A phenylalanine on a proline-rich loop was the most distinctive residue of this site on the copper homeostasis protein cutC homolog from Fusarium. The binder was a helical minibinder of 93 residues. All structures and outcomes were computed rather than measured, with each mutation judged by its modelled interface.

Target sequence: MAPPSNDKFPKPIPLEVSVYGTINAIQASKYGAKRLLLSHKGSQSDGGLTPTVQELRGLVKNVFIPVNCTIRPRAAPMPGFGEQQDYIYTNQEFAQMCDAIRELKDAGFMNPIRGDSFVFGCLRRNDNRSVQDRNKIVVDRAYCRHLIEIAKPYPCTFNRAFDYFFDTGDWKDALHQINMLGFKGVMTGGGHGYFNTHVDRLVQVCERLDEMQLVIAGGVGCREVRKLREKTHNVKVHTIWINAECLRPEDHNDPETVDVNGVMGLVDQLGLDAED

Starting binder: DDDDDDVREVIFLLIQMLEWARRRGIDIEDIFNLAIKKLMGDATPSEKKFLRAAQKFRETGDPDDLDELAEENPDLAPAVEYLKEILRRSLRK

Backbone model:
Amino acid sequence: MAPPSNDKFPKPIPLEVSVYGTINAIQASKYGAKRLLLSHKGSQSDGGLTPTVQELRGLVKNVFIPVNCTIRPRAAPMPGFGEQQDYIYTNQEFAQMCDAIRELKDAGFMNPIRGDSFVFGCLRRNDNRSVQDRNKIVVDRAYCRHLIEIAKPYPCTFNRAFDYFFDTGDWKDALHQINMLGFKGVMTGGGHGYFNTHVDRLVQVCERLDEMQLVIAGGVGCREVRKLREKTHNVKVHTIWINAECLRPEDHNDPETVDVNGVMGLVDQLGLDAED
Amino acid sequence: DDDDDDVREVIFLLIQMLEWARRRGIDIEDIFNLAIKKLMGDATPSEKKFLRAAQKFRETGDPDDLDELAEENPDLAPAVEYLKEILRRSLRK
């Protein structure tokens, strides 16, 4: 007997939780995350920095879901002040990214069967020295291609540097470049701000993806996911993930502590089984 | 280009400044005036109009000038709505 084909319940969307350090990664995994984005303990206010080999080592016997490693050598600078721009790296910082990927791989605690990956993004300025009031920022194809090569056989996801291209209106071209470079995923919130103000943009991204995962981030909550699922019902959906931090904003002693109830609440709303 | 009144980048840069501060626990009130002063220094007339509209909304709660900008630039409406939400927090006592 055929099951009902016209059910009104949306299909499950898997949950990736951004975690800072080993203990928080284990907690998020225990309470229903289907994948982790691991960053260094203490780096949340910096935007998430590269985890240590020791932090990754601590997951080996305790975490059995995919672990994606942040590769990010420098804290997010204050926008609009100074000469530093987030995701634009010097040769030394790029070398640090290369070394980090090699170190995490060579330590032997990443697992391709588990589905582990690396998450990074590099931007650069076009050489437009005669224009003062607008610097054209583009994907740094050379740096990204090199990092992808070093990361093999692990896949790579382009990080939230992608959101800048919604700010400039160049996101369609950037998405094409990211795909051609060989990234297997892109992380975006559809721009800055709350996810629910960008759902139409995210639908357009879904419509343009061929093989890449879409990892939706940026203040994502259950209500916003429901709205996206409704708008993408008839759009071919390759693989969509929700990334969330699940933090306790009132926890003054350790602001990076995973809110276990937040994780479980998202698992329920995304149609996932916490015991999977 | 014919669209010389594009305020897109200044809106997003202001948002990024405020989000950067929020992530670090810095009071939006402390950063907003600094951000406006920085952005106003090289602003085009359209960018100044936007920045004054943001100031007006933060000081008075009156969204009319920001809403007009969103109507004139529909693809920027989500950014304007997000900016208004950030600034509403600074209006509460």

The phenylalanine was target F81, and its loop, from A76 onward, met binder L13, Q16, M17, W20 and R24 on helix 1 and I31, L34 and K38 on helix 2. Helix 1 also reached target D167 and T168 at one end and Q44, S45, D46 and E245 at the other. Helix 5 lay against another target loop, H192 to Y194. Each design was made from the template, meaning the best design up to that point.

Combining R8E, Q16E, E47Q and Y82R gave a far poorer predicted binder than the starting template. No reliable pose emerged. In the template, binder R8 had rested on target D167 and T168, Q16 had hydrogen bonded to D167, and Y82 had covered the H192 loop, while E47 had no stable contact. Placing two carboxylates near D167 may have caused repulsion, but no single mutation could be blamed.

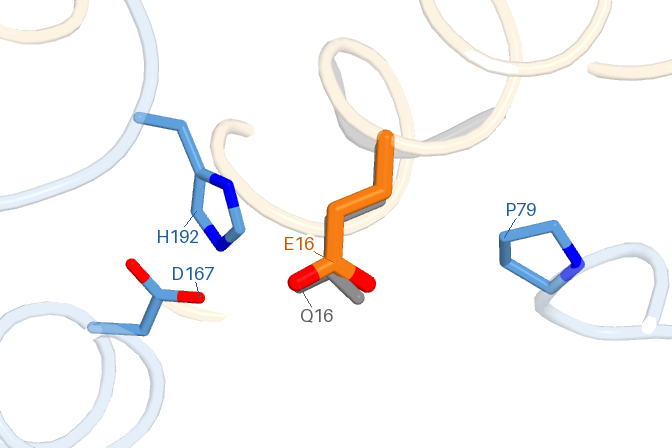
Q16E overlaid on the template's pose, with the old side chain gray, the new one orange and target P79, D167 and H192 blue. Dashes in these pictures mark polar contacts in a single prediction; some don't hold up in repeat predictions, and the text doesn't count them.

With Q16R, P78H, E85Q and R89E, the design was a better predicted binder and became the template. Binder R16 kept the glutamine's contacts with target P79 and H192, added Y164, and replaced the hydrogen bond to D167 with a salt bridge. On helix 5, H78 settled against target T197, which the proline had only grazed. Binder Q85 gained a hydrogen bond to target Y194 as position 89 lost its own. A long cation suits an aspartate with aromatic neighbours, though the arginine's share of the gain was not isolated.

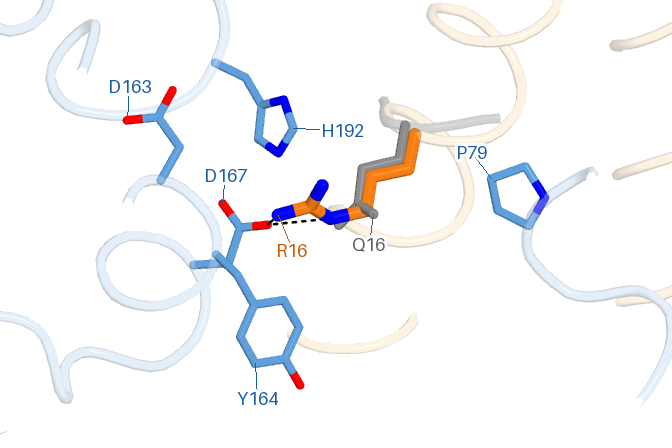
Q16R among target P79, D163, Y164, D167 and H192.

E19G together with K38I made a much poorer predicted binder, which could not be placed with confidence. Binder E19 had hydrogen bonded to target H192, and K38 had lain against target F81. Glycine removes the side chain and can loosen a helix, while isoleucine lacks lysine's reach, so either may have contributed.

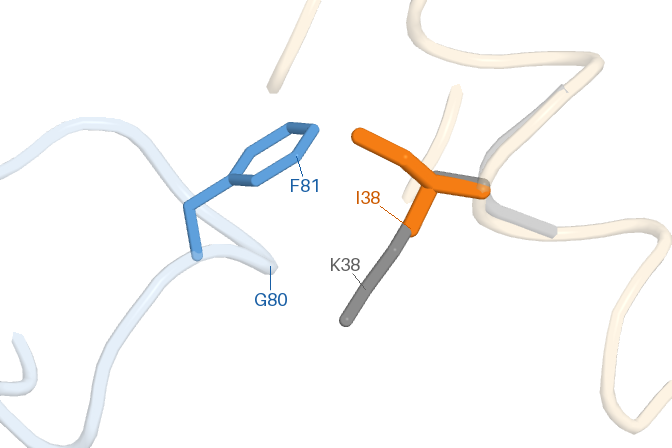
K38I superimposed on the template's pose beside target G80 and F81.

F12N alone left predicted binding about the same and was not adopted. On helix 1, the phenylalanine had touched target D167 and H192, whereas the asparagine touched only D167. The ring's contact with H192 therefore seemed dispensable.

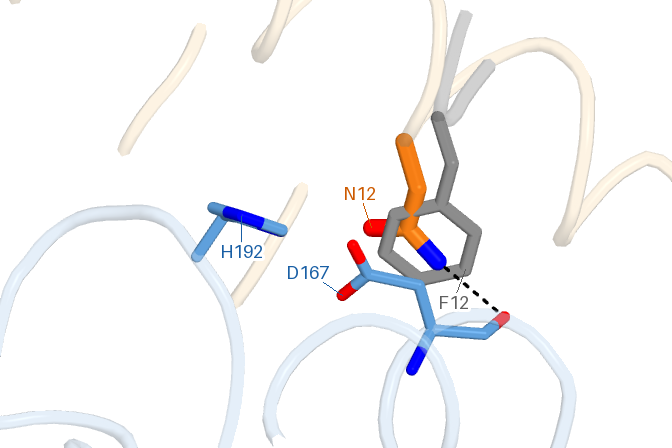
F12N with target D167 and H192.

The design carrying F12W, L13A, L34I and Y82D was a poorer predicted binder, so the template stood. Binder W12 and I34 kept their predecessors' partners, but A13 no longer reached target P79 and G80. Binder D82 left target H192 and hydrogen bonded to T197 and H198. Nearby, binder H78 shifted from target T197 to R201, and binder E89 found target Y194. Lost nonpolar contact may have outweighed the new hydrogen bonds, although the mutations were not separated.

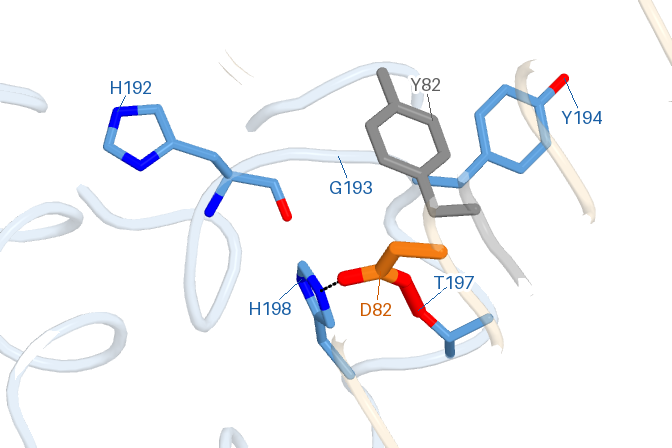
Y82D facing target H192, G193, Y194, T197 and H198.

A35G and I86F together produced a better predicted binder, and both were carried forward. Neither position, on helices 2 and 5 respectively, held a stable target contact before or after, so the contacts did not explain the gain.

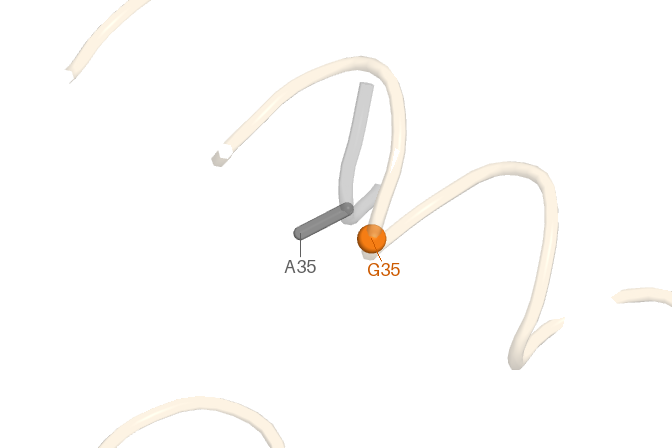
A35G, with no target residue near enough to be drawn.

Y82N yielded a better predicted binder and joined the template. The tyrosine had leaned on target H192 and G193, while the asparagine stayed against G193 and hydrogen bonded to the backbone of H192 and Y194. Binder H78 gained hydrogen bonds to target H198 and R201, and binder E19 moved its bond from target H192 to the G193 backbone. A compact amide can both donate and accept hydrogen bonds, which probably suited this loop's exposed backbone better than a bulky ring did.

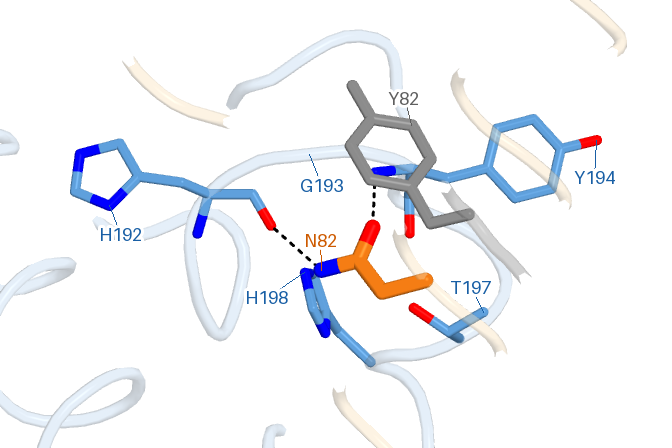
Y82N beside target H192, G193, Y194, T197 and H198.

After E59K, the design was neither a better nor a poorer predicted binder, and the glutamate stayed. This helix 3 position made no lasting target contact with either charge. A new contact between binder N82 and target T197 brought no evident benefit.

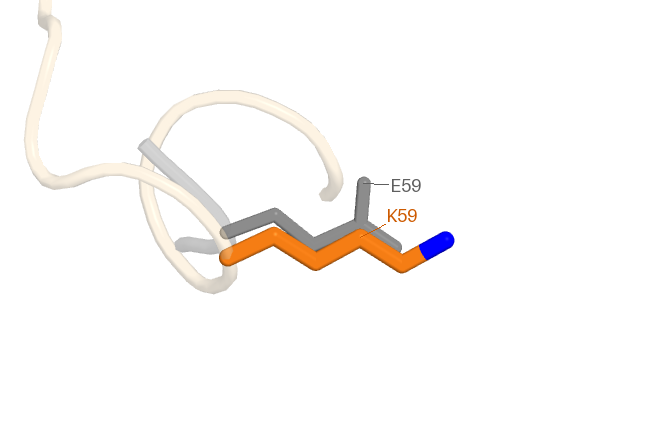
E59K, with no target residue in drawing range.

L13K, M17I, E19M and N82L resulted in a far poorer predicted binder with no dependable pose. Binder L13 and M17 had supplied nonpolar surface to the target's P79 to F81 stretch, while E19 and N82 had hydrogen bonded to the backbone of the H192 loop. Methionine and leucine side chains cannot replace those bonds, and lysine brought charge to a nonpolar patch, so the hold on both loops may have suffered.

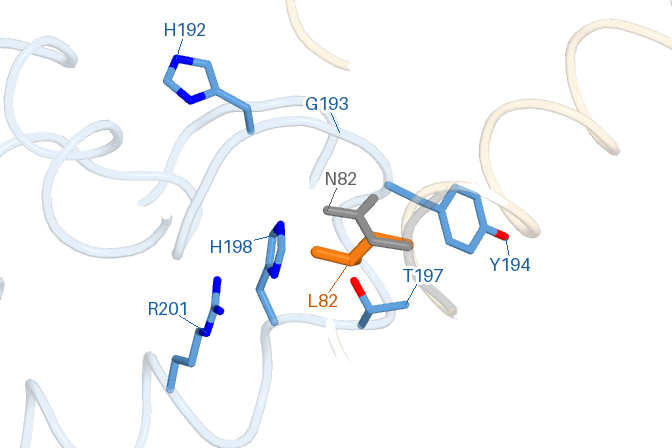
N82L laid onto the template's pose near target H192, G193, Y194, T197, H198 and R201.

L34M gave a comparable predicted binder and was not retained. Both side chains rested on target F81, suggesting that this helix 2 position accepted more than one hydrophobic shape.

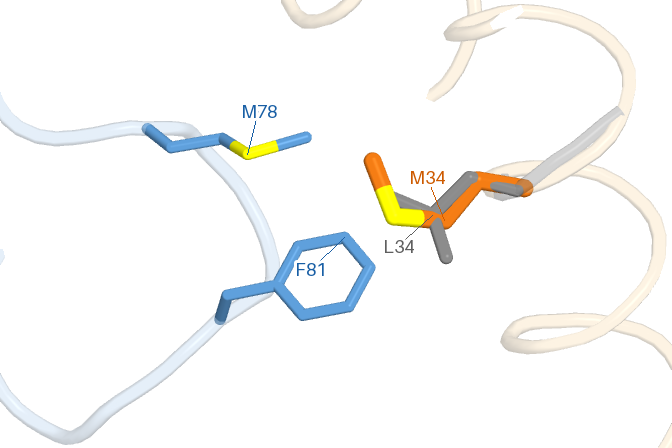
L34M next to target M78 and F81.

The reversion Q85E made little difference to predicted binding, and the template kept Q85. Amide and acid both lay against target Y194, and binder R23 picked up a contact with target S45. Charge at position 85 appeared to matter little in this template.

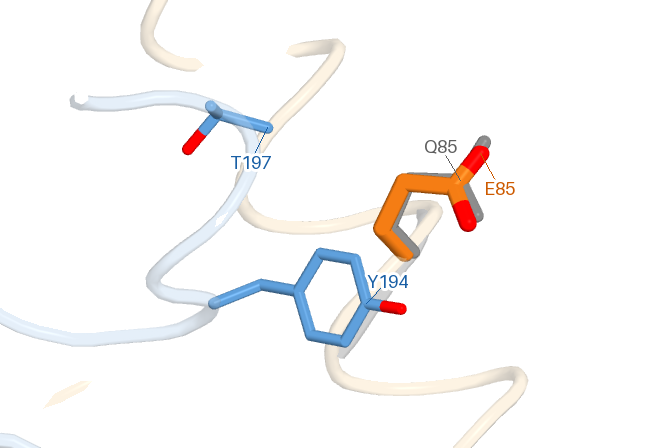
Q85E with target Y194 and T197.

Pairing F12R with F86H led to a much poorer predicted binder. The contacts did not account for this, since binder R12 added a salt bridge to target D167, and H86 touched target Y194 as well as G193, which F86 had by then reached. Binder R24 also gained a salt bridge to target D46, and binder Q85 a hydrogen bond to target N196. Added polar contacts were thus no guarantee of improvement.

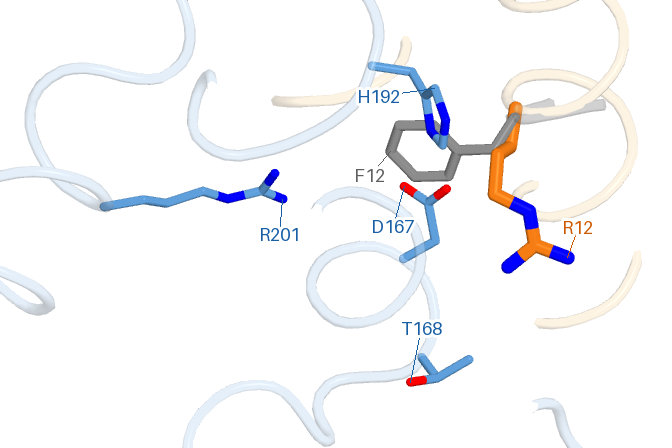
F12R among target D167, T168, H192 and R201.

F12N, tried again on the current template, made a better predicted binder and was kept. The asparagine touched target D167 as the phenylalanine had, but also hydrogen bonded to its backbone. That bond was absent when the same mutation had been neutral, so the intervening mutations may have positioned helix 1 to form it.

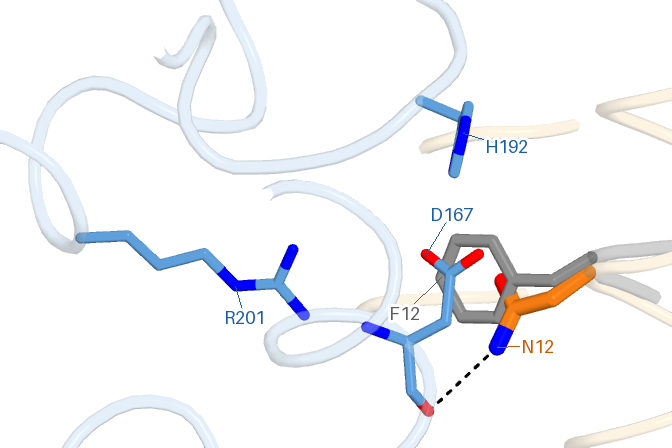
F12N near target D167, H192 and R201.

N82S was a poorer predicted binder than this template. The asparagine had bonded to the backbone of target H192 and Y194 and pressed against T197 and H198, whereas serine only brushed the latter pair. Binder N12 also lost its hydrogen bond to target D167. Serine was probably too short to bridge the loop, so polarity alone did not seem sufficient.

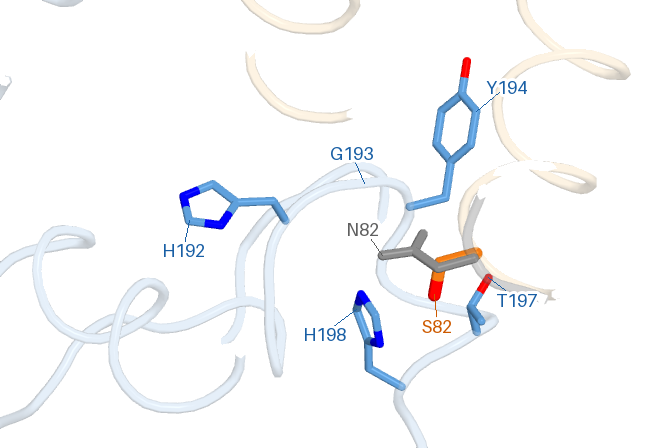
N82S opposite target H192, G193, Y194, T197 and H198.

Together, N12D, I15F, R23Q and K38D made for a far poorer predicted binder. Binder D12 lost the backbone hydrogen bond and put a negative charge beside target D167. Binder Q23 kept the bond to the target Q44 backbone but gave up arginine's salt bridge to target E245 and hydrogen bond to target Y20. Binder F15 and D38 still touched target H192 and F81 respectively, while binder F86 left G193. The less favorable charge pairing was a plausible, unisolated cause, and new hydrogen bonds from binder R22 and Q85 did not rescue the design.

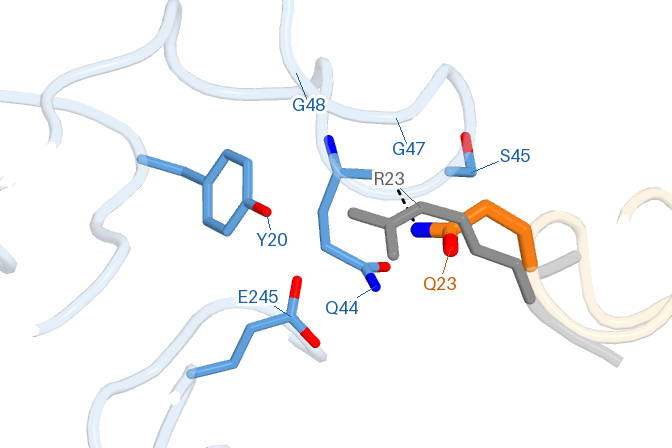
R23Q with target Y20, Q44, S45, G47, G48 and E245.

The set N12L, E19Q, E81R and F86S produced a much poorer predicted binder, whose placement was uncertain. Leucine could not reproduce N12's hydrogen bond to target D167, and serine removed the ring that had covered target G193 and Y194. Binder E19 had bonded to the G193 backbone, while E81 had scarcely met target T197. The individual effects remained unresolved.

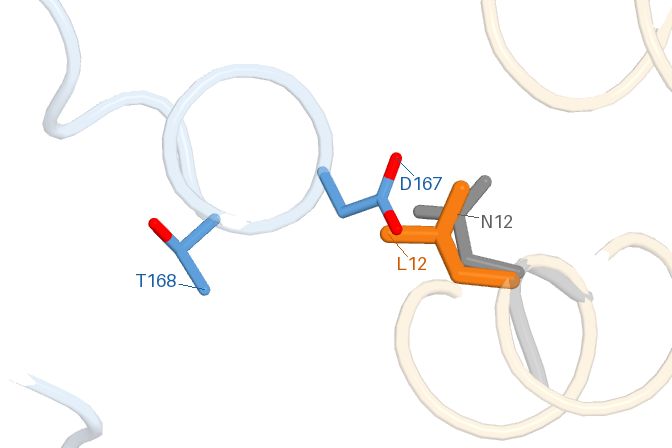
N12L overlaid on the template's pose by target D167 and T168.

The best design overall carried F12N, Q16R, A35G, P78H, Y82N, E85Q, I86F and R89E. It was a far better predicted binder than the start, with a confidently modelled interface.

Final binder: DDDDDDVREVINLLIRMLEWARRRGIDIEDIFNLGIKKLMGDATPSEKKFLRAAQKFRETGDPDDLDELAEENPDLAHAVENLKQFLRESLRK

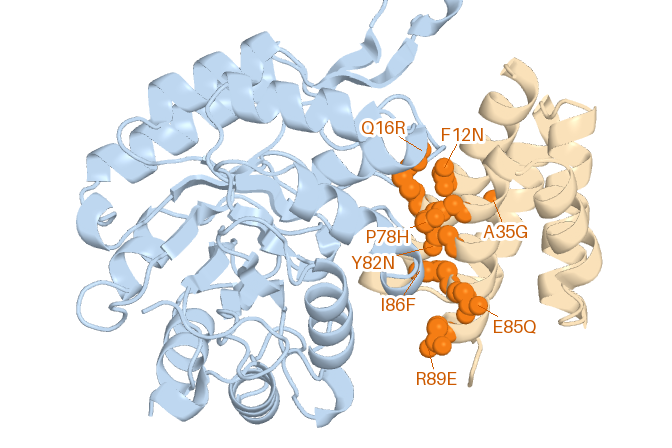
The whole final complex, with the target pale blue, the binder pale orange and side chains that differ from the start as orange spheres.

On binder helix 1, the predictions favored arginines at 16 and 23, facing target D167 and E245, and a glutamate at 19 by the H192 loop, though these positions were only changed in groups. The clearest single gains came from asparagines at 82 and, in the later template, 12, both bonding to target backbone. The target's F81 loop was covered by nonpolar L13, M17, W20, I31 and L34, supported by R24 and K38, although W20, R24 and I31 were never varied. On helix 5, H78 and F86 arrived in improved designs, the latter alongside G35 on helix 2. Positions 34, 59 and 85 tolerated the single mutations tried. The predictions disfavored shortening N82 to serine and, on the weaker evidence of combined mutations, placing acids near target D167, removing nonpolar contact with P79 and G80, or replacing binder E19, R23 or F86.